# Designing a nanobody against a Geoglobus TOPRIM protein

The target is a TOPRIM domain-containing protein from Geoglobus.

Target sequence: MIGLREFEKLLRLIEELRIESESGAVILVEGRKDTIALRKLGVRGEIIETSTTSNHSIFDAVGERKVVIFTDWDNKGKKLKTRLSELFRNADTGIWDGVSAITGRYIHSVEELPDFIESLYIHHRKRM

Starting nanobody, numbered sequentially along the chain: QVQLQESGGGLVQPGGSLRLSCAASGSISSIYVMGWYRQAPGKQREQVATIIGNFLTRYADSVKGRFTISRDNAKNTVYLQMNSLKPEDTAVYYCNAQYFGSSGITRESWGQGTQVTVSS

Structure prediction before any mutation:
């Protein structure tokens, strides 16, 4: 289980994602389960599910807005992150980098984040 | 150090609503969980609602669908909106904050409590 410093960093990274979304950034995920997970984490702005949306449609929807790439961090998700960051020059991958570095030994996907954060809270609550 | 001040309690009829507020002061940037607990006479204090970070909410089963926790970061205040109140909700409600200490430990602060009484 990750320690308290890493838990604090994880929460701050999720807050950054929420703030980017509130500020008008478009978040790119793989699919519907990732969208559901991000809504549980309070992400309220536009999310595009890249598995069901053509690159042309993504470009049209994004326009001049900032892009945040938030795919899974398994092998498939890493490859997709790389491809999307090459397609979108203004894309931010820093939040992805931070979250995957903290969580990657334990979970591999965006959809796992809400339950993982809850389990961390419960774990550290018991240690109080 | 984190200090907590509750407000908004009172007397209300069954089916009514109240909104509790809890303002945090002091070392507030290190707070990672805020929440509400309640204690009825002769019973143990129980969790009512918590919010992890600024986003992930948790509720006791007895209040799901009736109570809503929210947080206003600009005011460093957490709220508990209590709707469809029942006599069983009668208790002293306490605000709680959990925060990261400087040495990699967590700390906890409690408010003084605010009385909520649901009676016809």
């Amino acid at each position: 289980m990750i320690g308290l410093r890493e838990f604090e960093k994880l929460l701050r990274l999720i807050e950054e994602l929420r703030i980017e979304s509130e500020s008008g950034a478009v978040i790119l995920v793989e699919g519907r389960k990732d969208t559901i997970a991000l809504r549980k984490l309070g992400v309220r702005g536009e999310i595009i599910e890249t598995s069901t949306t053509s690159n042309h449609s993504i470009f049209d929807a994004v326009g001049e807005r900032k892009v945040v790439i938030f795919t899974d961090w398994d092998n498939k998700g890493k490859k997709l992150k790389t491809r999307l960051s090459e397609l979108f020059r203004n894309a931010d991958t820093g939040i992805w980098d931070g979250v995957s570095a903290i969580t990657g030994r334990y979970i591999h996907s965006v959809e796992e984040l809400p339950d993982f954060i809850e389990s961390l809270y419960i774990h550290h609550r018991k240690r109080m | 150090q984190v200090q907590l001040q509750e407000s908004g309690g009172g007397l209300v009829q069954p089916g009514g609503s109240l909104r509790l507020s809890c303002a945090a002061s002091g070392s507030i940037s290190s707070i990672y969980v805020m929440g509400w607990y309640r204690q009825a006479p002769g019973k143990q204090r129980e969790q009512v609602a918590t919010i992890i970070g600024n986003f992930l909410t948790r509720y006791a089963d007895s209040v799901k669908g009736r109570f809503t926790i929210s947080r206003d970061n600009a005011k460093n205040t957490v709220y508990l909106q209590m709707n469809s109140l029942k006599p069983e909700d009668t208790a002293v409600y306490y605000c709680n904050a959990q925060y990261f200490g400087s040495s990699g430990i967590t700390r906890e602060s409690w408010g003084q409590g605010t009385q909520v009484t649901v009676s016809s």

All structures and binding effects here were computed, not measured, and may be mistaken.

## CDR3 and the target's Leu4, Arg125 and Met128

The first mutant, Thr106Ser in CDR3, gave a predicted gain and became the running best. Serine lacks threonine's methyl group but still lay against the target's Leu4 and Met128. Elsewhere, the binder's Leu56 lost touch with target Glu118, and its Gln98 lost a hydrogen bond to target Tyr121. These contacts did not explain the improvement.

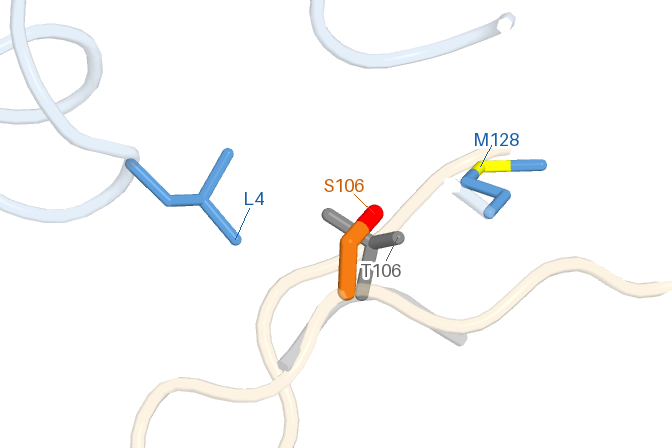
Thr106Ser beside the target's Leu4 and Met128, with the old side chain in gray, the new one in orange and target residues in blue. These views use one predicted model apiece and draw its polar contacts as dashes; a bond that most other predictions lack is treated as absent in the text.

Combining Arg58Lys in CDR2 with Asn96Tyr and Glu108Asp in CDR3 brought a large predicted loss. Lys58 kept the salt bridge to the target's Glu118 but left its Tyr121. The bulky Tyr96 met target Met128, while Asp108 lacked the glutamate's salt bridge to target Arg125, which also lost its hydrogen bond with the binder's framework Tyr37. Disruption around Arg125 may have mattered, but no single mutation could be blamed.

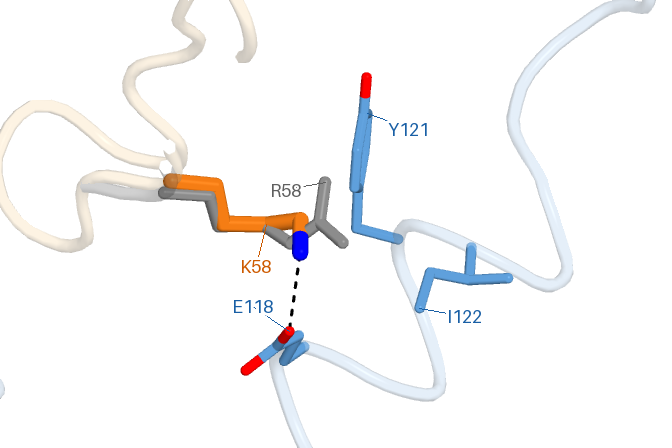
Arg58Lys with the target's Glu118, Tyr121 and Ile122.

## CDR2 against the target's helices

Asn54Gln was predicted to be damaging. The asparagine had only grazed the target's Glu15 and Arg18, and the longer glutamine kept just a faint contact with Arg18. The shorter amide may have fitted better, though such light contacts offered little evidence.

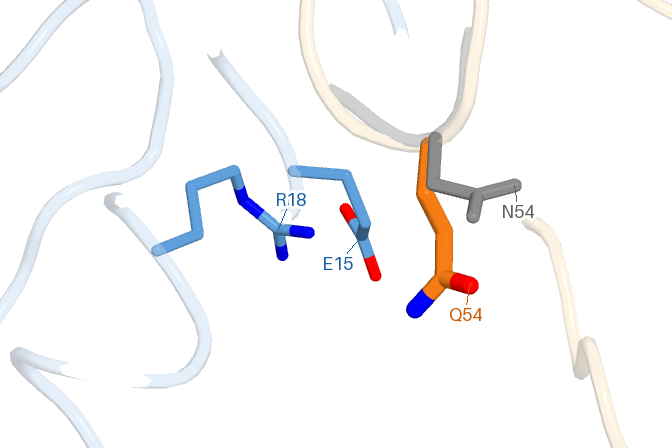
Asn54Gln near the target's Glu15 and Arg18.

A predicted loss followed from Arg58Ser. Arginine had paired its positive charge with the target's Glu118 and rested its long side chain against Tyr121. Small, neutral serine did neither and merely brushed Glu118, suggesting that this position needed reach as well as charge.

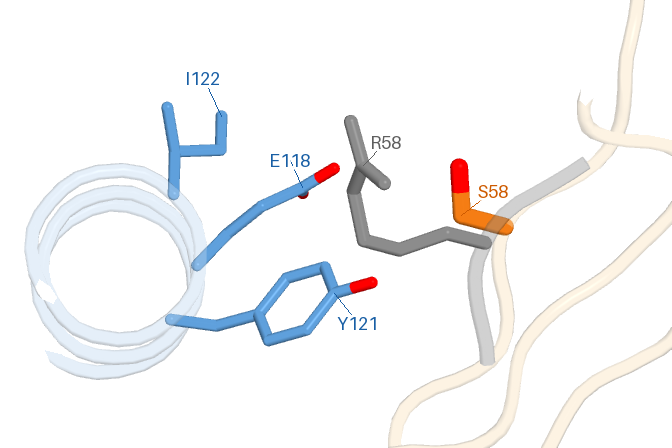
Arg58Ser with the target's Glu118, Tyr121 and Ile122.

Ile52Val was predicted to be severely damaging. Valine, one carbon smaller, still touched the target's Leu11 and Tyr121. However, the binder's Leu56 left target Pro114, its Arg58 left Tyr121, and its Glu108 lost the salt bridge to Arg125. Isoleucine may have filled the space between the helices in a way that positioned the rest of the binder.

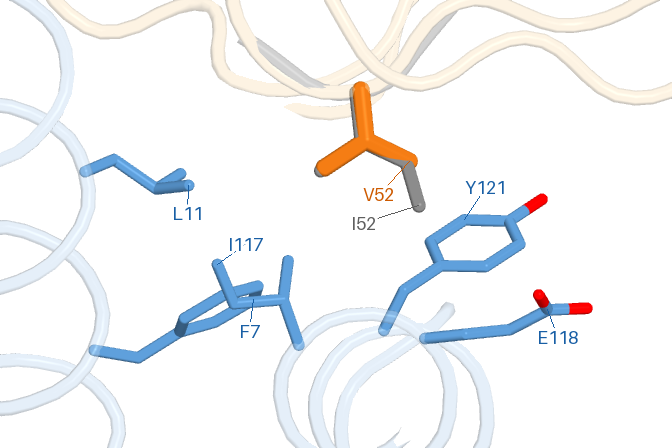
Ile52Val among the target's Phe7, Leu11, Ile117, Glu118 and Tyr121.

## Position 108 and the target's Arg125

On its own, Glu108Asp was predicted to be tolerated, with no clear change, and the running best kept its glutamate. The shorter acid preserved both the salt bridge to the target's Arg125 and the contact with Met128. This mutation alone therefore did not account for the earlier triple mutant's loss.

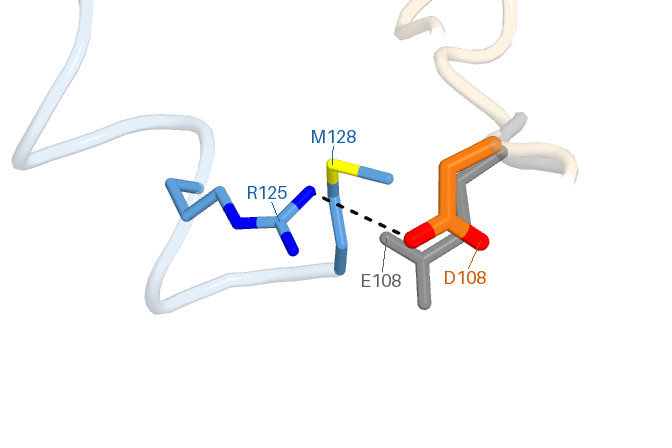
Glu108Asp beside the target's Arg125 and Met128.

## CDR2 and CDR1 around the target's Leu11, Ile117 and Tyr121

Leu56Gln in CDR2 produced a large predicted loss. Leucine had nestled against the target's Pro114 and Ile117. Glutamine stayed on Pro114 and hydrogen-bonded to its backbone, but gave up Ile117, while the binder's Arg58 slipped off target Tyr121. A new polar bond was apparently a poor trade for hydrophobic contact here.

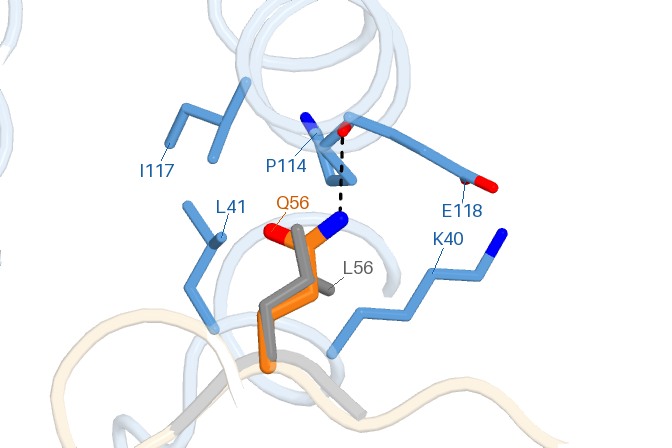
Leu56Gln with the target's Lys40, Leu41, Pro114, Ile117 and Glu118.

For Gly53Tyr, also in CDR2, the predicted loss was steep. Glycine had hardly reached the target's Leu11, whereas tyrosine pressed against Leu11 and Glu15. But the binder's Phe55, Leu56 and Arg58 lost their respective contacts with target Leu11, Pro114 and Tyr121. The ring probably crowded its neighbors, or the loop needed glycine's backbone freedom.

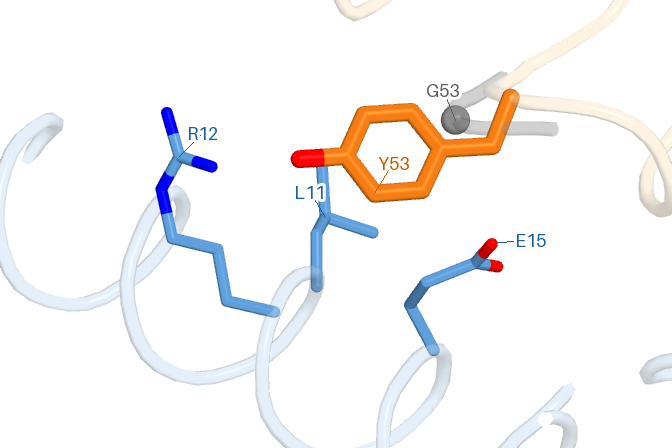
Gly53Tyr facing the target's Leu11, Arg12 and Glu15.

In CDR1, Val33Glu was predicted to be highly damaging. Glutamate kept valine's contact with the target's Tyr121 and added a hydrogen bond to it. Meanwhile, the binder's Phe55 lost target Leu11, Arg58 lost Tyr121, and Gln98 lost Met128. A longer, charged side chain may have been hard to accommodate in a spot that was shielded from water.

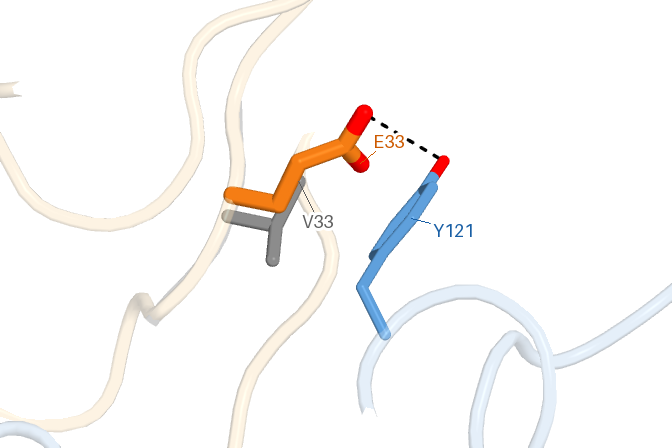
Val33Glu against the target's Tyr121.

Phe55Leu in CDR2 came with a large predicted loss. Phenylalanine had spanned the target's Leu11, Ile14, Arg18 and Leu41, a largely hydrophobic surface suited to a broad ring. The mutant could not be placed reliably on the target, so leucine's contacts remained unknown.

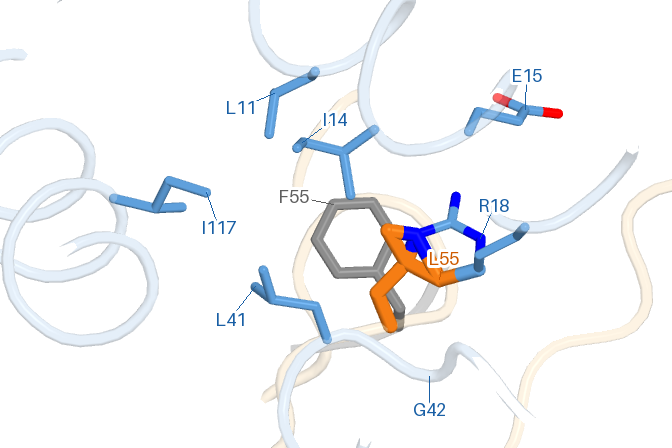
Phe55Leu with the target's Leu11, Ile14, Glu15, Arg18, Leu41, Gly42 and Ile117.

## The CDR loops along both target helices

Phe100Leu in CDR3 was predicted to be advantageous, and it joined Ser106 in the running best. Phenylalanine had lain against the target's Leu4 and Glu8, while leucine met Leu4 and Arg5. The smaller, more flexible side chain may have settled more easily beside Leu4, although the contacts did not establish why.

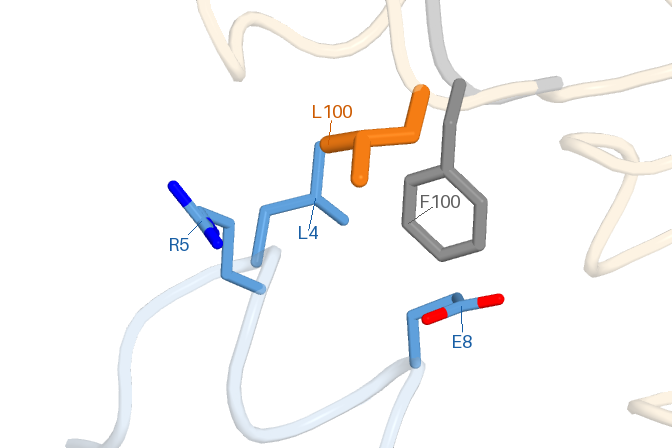
Phe100Leu beside the target's Leu4, Arg5 and Glu8.

Val33Ala in CDR1 was predicted to make no real difference, leaving the running best unchanged. Alanine still touched the target's Tyr121, and the binder's Gln98 regained its hydrogen bond to that tyrosine. Set beside the glutamate result, this suggested that position 33 accepted either small nonpolar side chain.

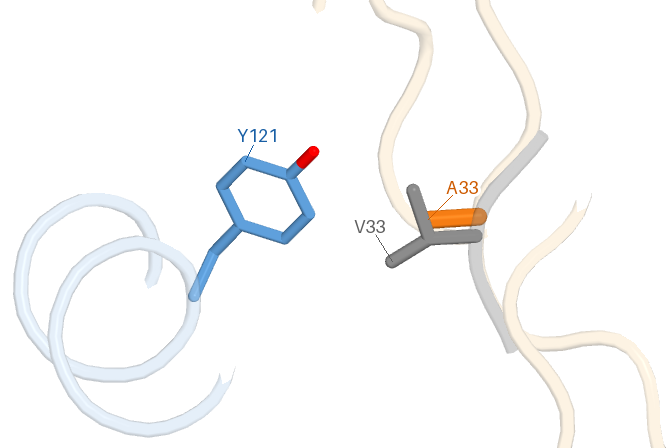
Val33Ala against the target's Tyr121.

Together, the CDR3 mutations Gln98Asp, Leu100Phe and Ser102Pro led to a large predicted loss. Asp98 kept glutamine's contacts with the target's Arg125 and Met128 and added a salt bridge to Arg125. Phe100 returned to Leu4 and Glu8, undoing an earlier favorable mutation, and the binder's Thr50 left target Tyr121. Neither serine nor proline at 102 made lasting target contact, though proline could have constrained the loop. The individual effects could not be separated.

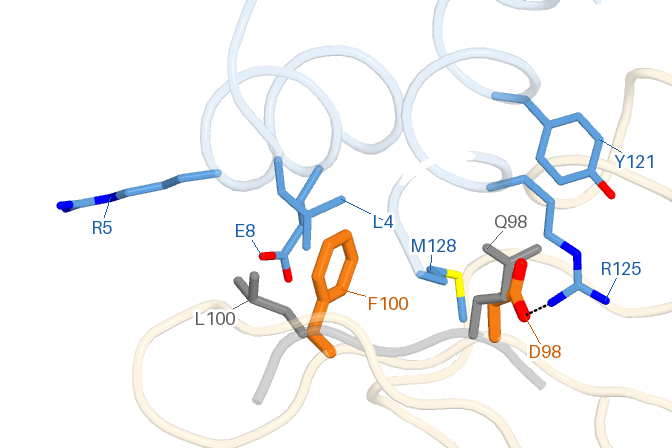
Gln98Asp and Leu100Phe with the target's Leu4, Arg5, Glu8, Tyr121, Arg125 and Met128.

Phe55Leu, now in the Leu100 background, was predicted to be very damaging. Leucine held on to the target's Leu11 and Ile14 and touched Glu15, but fell short of Arg18 and Leu41. The binder's Leu56 picked up Leu41, apparently without making up for the missing ring.

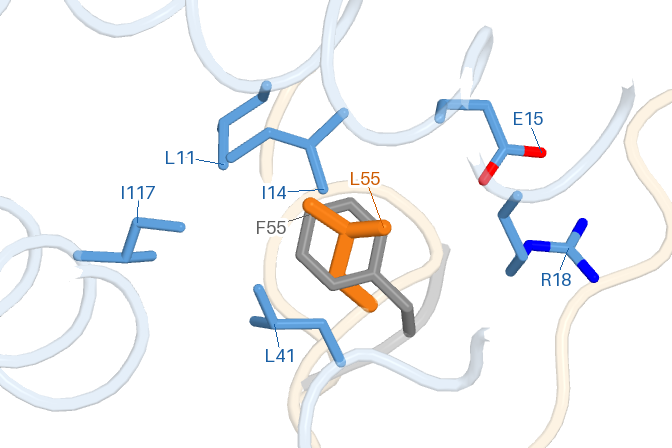
Phe55Leu among the target's Leu11, Ile14, Glu15, Arg18, Leu41 and Ile117.

A heavy predicted loss accompanied Asn96Arg in CDR3. Asparagine had sat at the fringe of the target's Arg125, and arginine only skimmed Met128. Arg125 lost its bonds to the binder's Tyr37 and Glu108, instead hydrogen-bonding to Gln47 and approaching the like-charged Arg58. Bulk at 96 may have displaced it, as the earlier mutant containing Tyr96 also suggested, and added positive charge could have made matters worse.

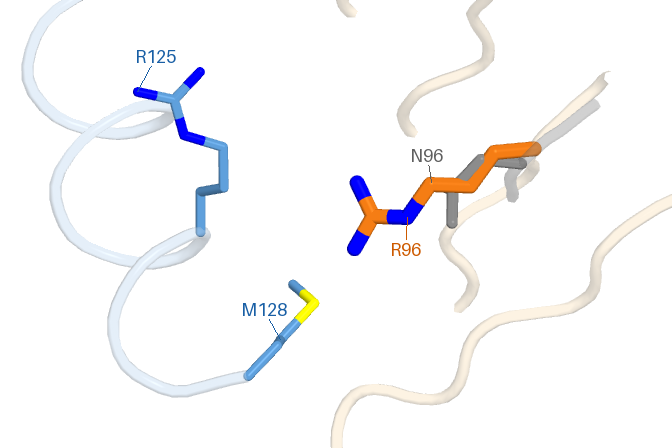
Asn96Arg near the target's Arg125 and Met128.

Combining Val33Ala in CDR1 with Gln98Glu and Ser102Gly in CDR3 gave a predicted gain, and all were carried forward. Ala33 stayed against the target's Tyr121. Glu98 kept glutamine's contacts with Arg125 and Met128, adding a salt bridge to Arg125 and a hydrogen bond to Tyr121. Gly102 came lightly into contact with target Arg5. Since Val33Ala alone had been neutral, the CDR3 changes plausibly contributed, but neither was tested alone. Asp98 had also bridged to Arg125 in a mutant that fared poorly, so that bond was no guarantee.

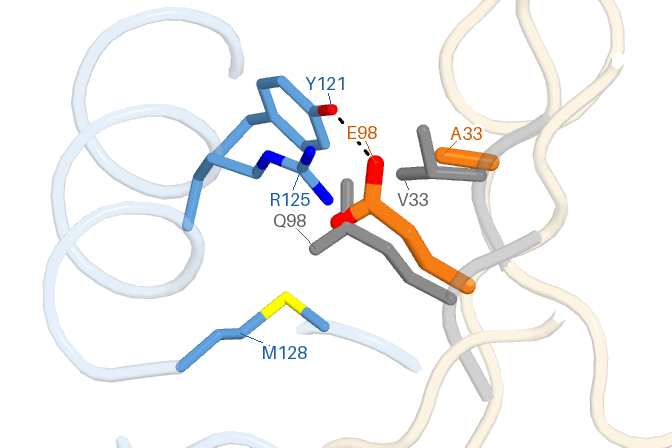
Gln98Glu and Val33Ala with the target's Tyr121, Arg125 and Met128.

## What the target wants from a binder

The best design carried Val33Ala, Gln98Glu, Phe100Leu, Ser102Gly and Thr106Ser. It was predicted to be a large gain over the starting nanobody, with a confidently modelled interface.

Final sequence: QVQLQESGGGLVQPGGSLRLSCAASGSISSIYAMGWYRQAPGKQREQVATIIGNFLTRYADSVKGRFTISRDNAKNTVYLQMNSLKPEDTAVYYCNAEYLGGSGISRESWGQGTQVTVSS

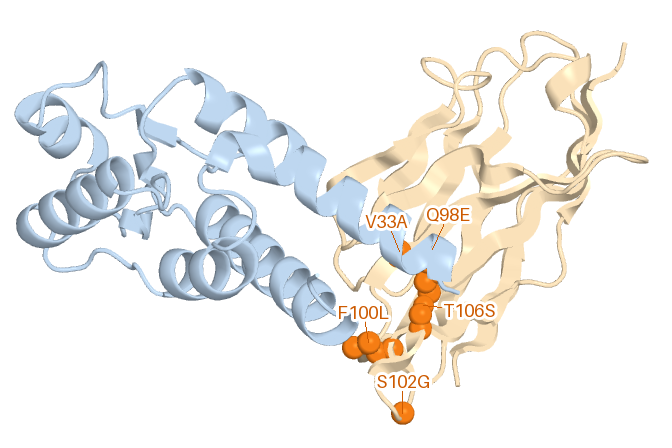
The final complex, with the target in pale blue, the binder in pale orange and side chains that differ from the start as orange spheres.

The predictions favored a closely fitted hydrophobic core in CDR2: Phe55 across the target's Leu11, Ile14, Arg18 and Leu41, Ile52 between its Leu11 and Tyr121, and Leu56 on its Ile117. Around this core, they preferred the binder's Gly53, Asn54 and a long, positive Arg58 reaching target Glu118 and Tyr121. Binder position 33 did best with valine or alanine.

The target's Arg125 was best served in the models by the binder's Tyr37 and an acid of either length at 108, with Asn96 left small. Glu98 joined them, although its benefit was seen only alongside Ala33 and Gly102. Near the target's Leu4 and Met128, the smaller Leu100 and Ser106 were favored.

The predictions argued against shrinking binder positions 52, 55 or 58, adding bulk at 53 or 96, and putting glutamate at 33 or glutamine at 56. At those last two positions, a new hydrogen bond did not offset the contacts that were lost.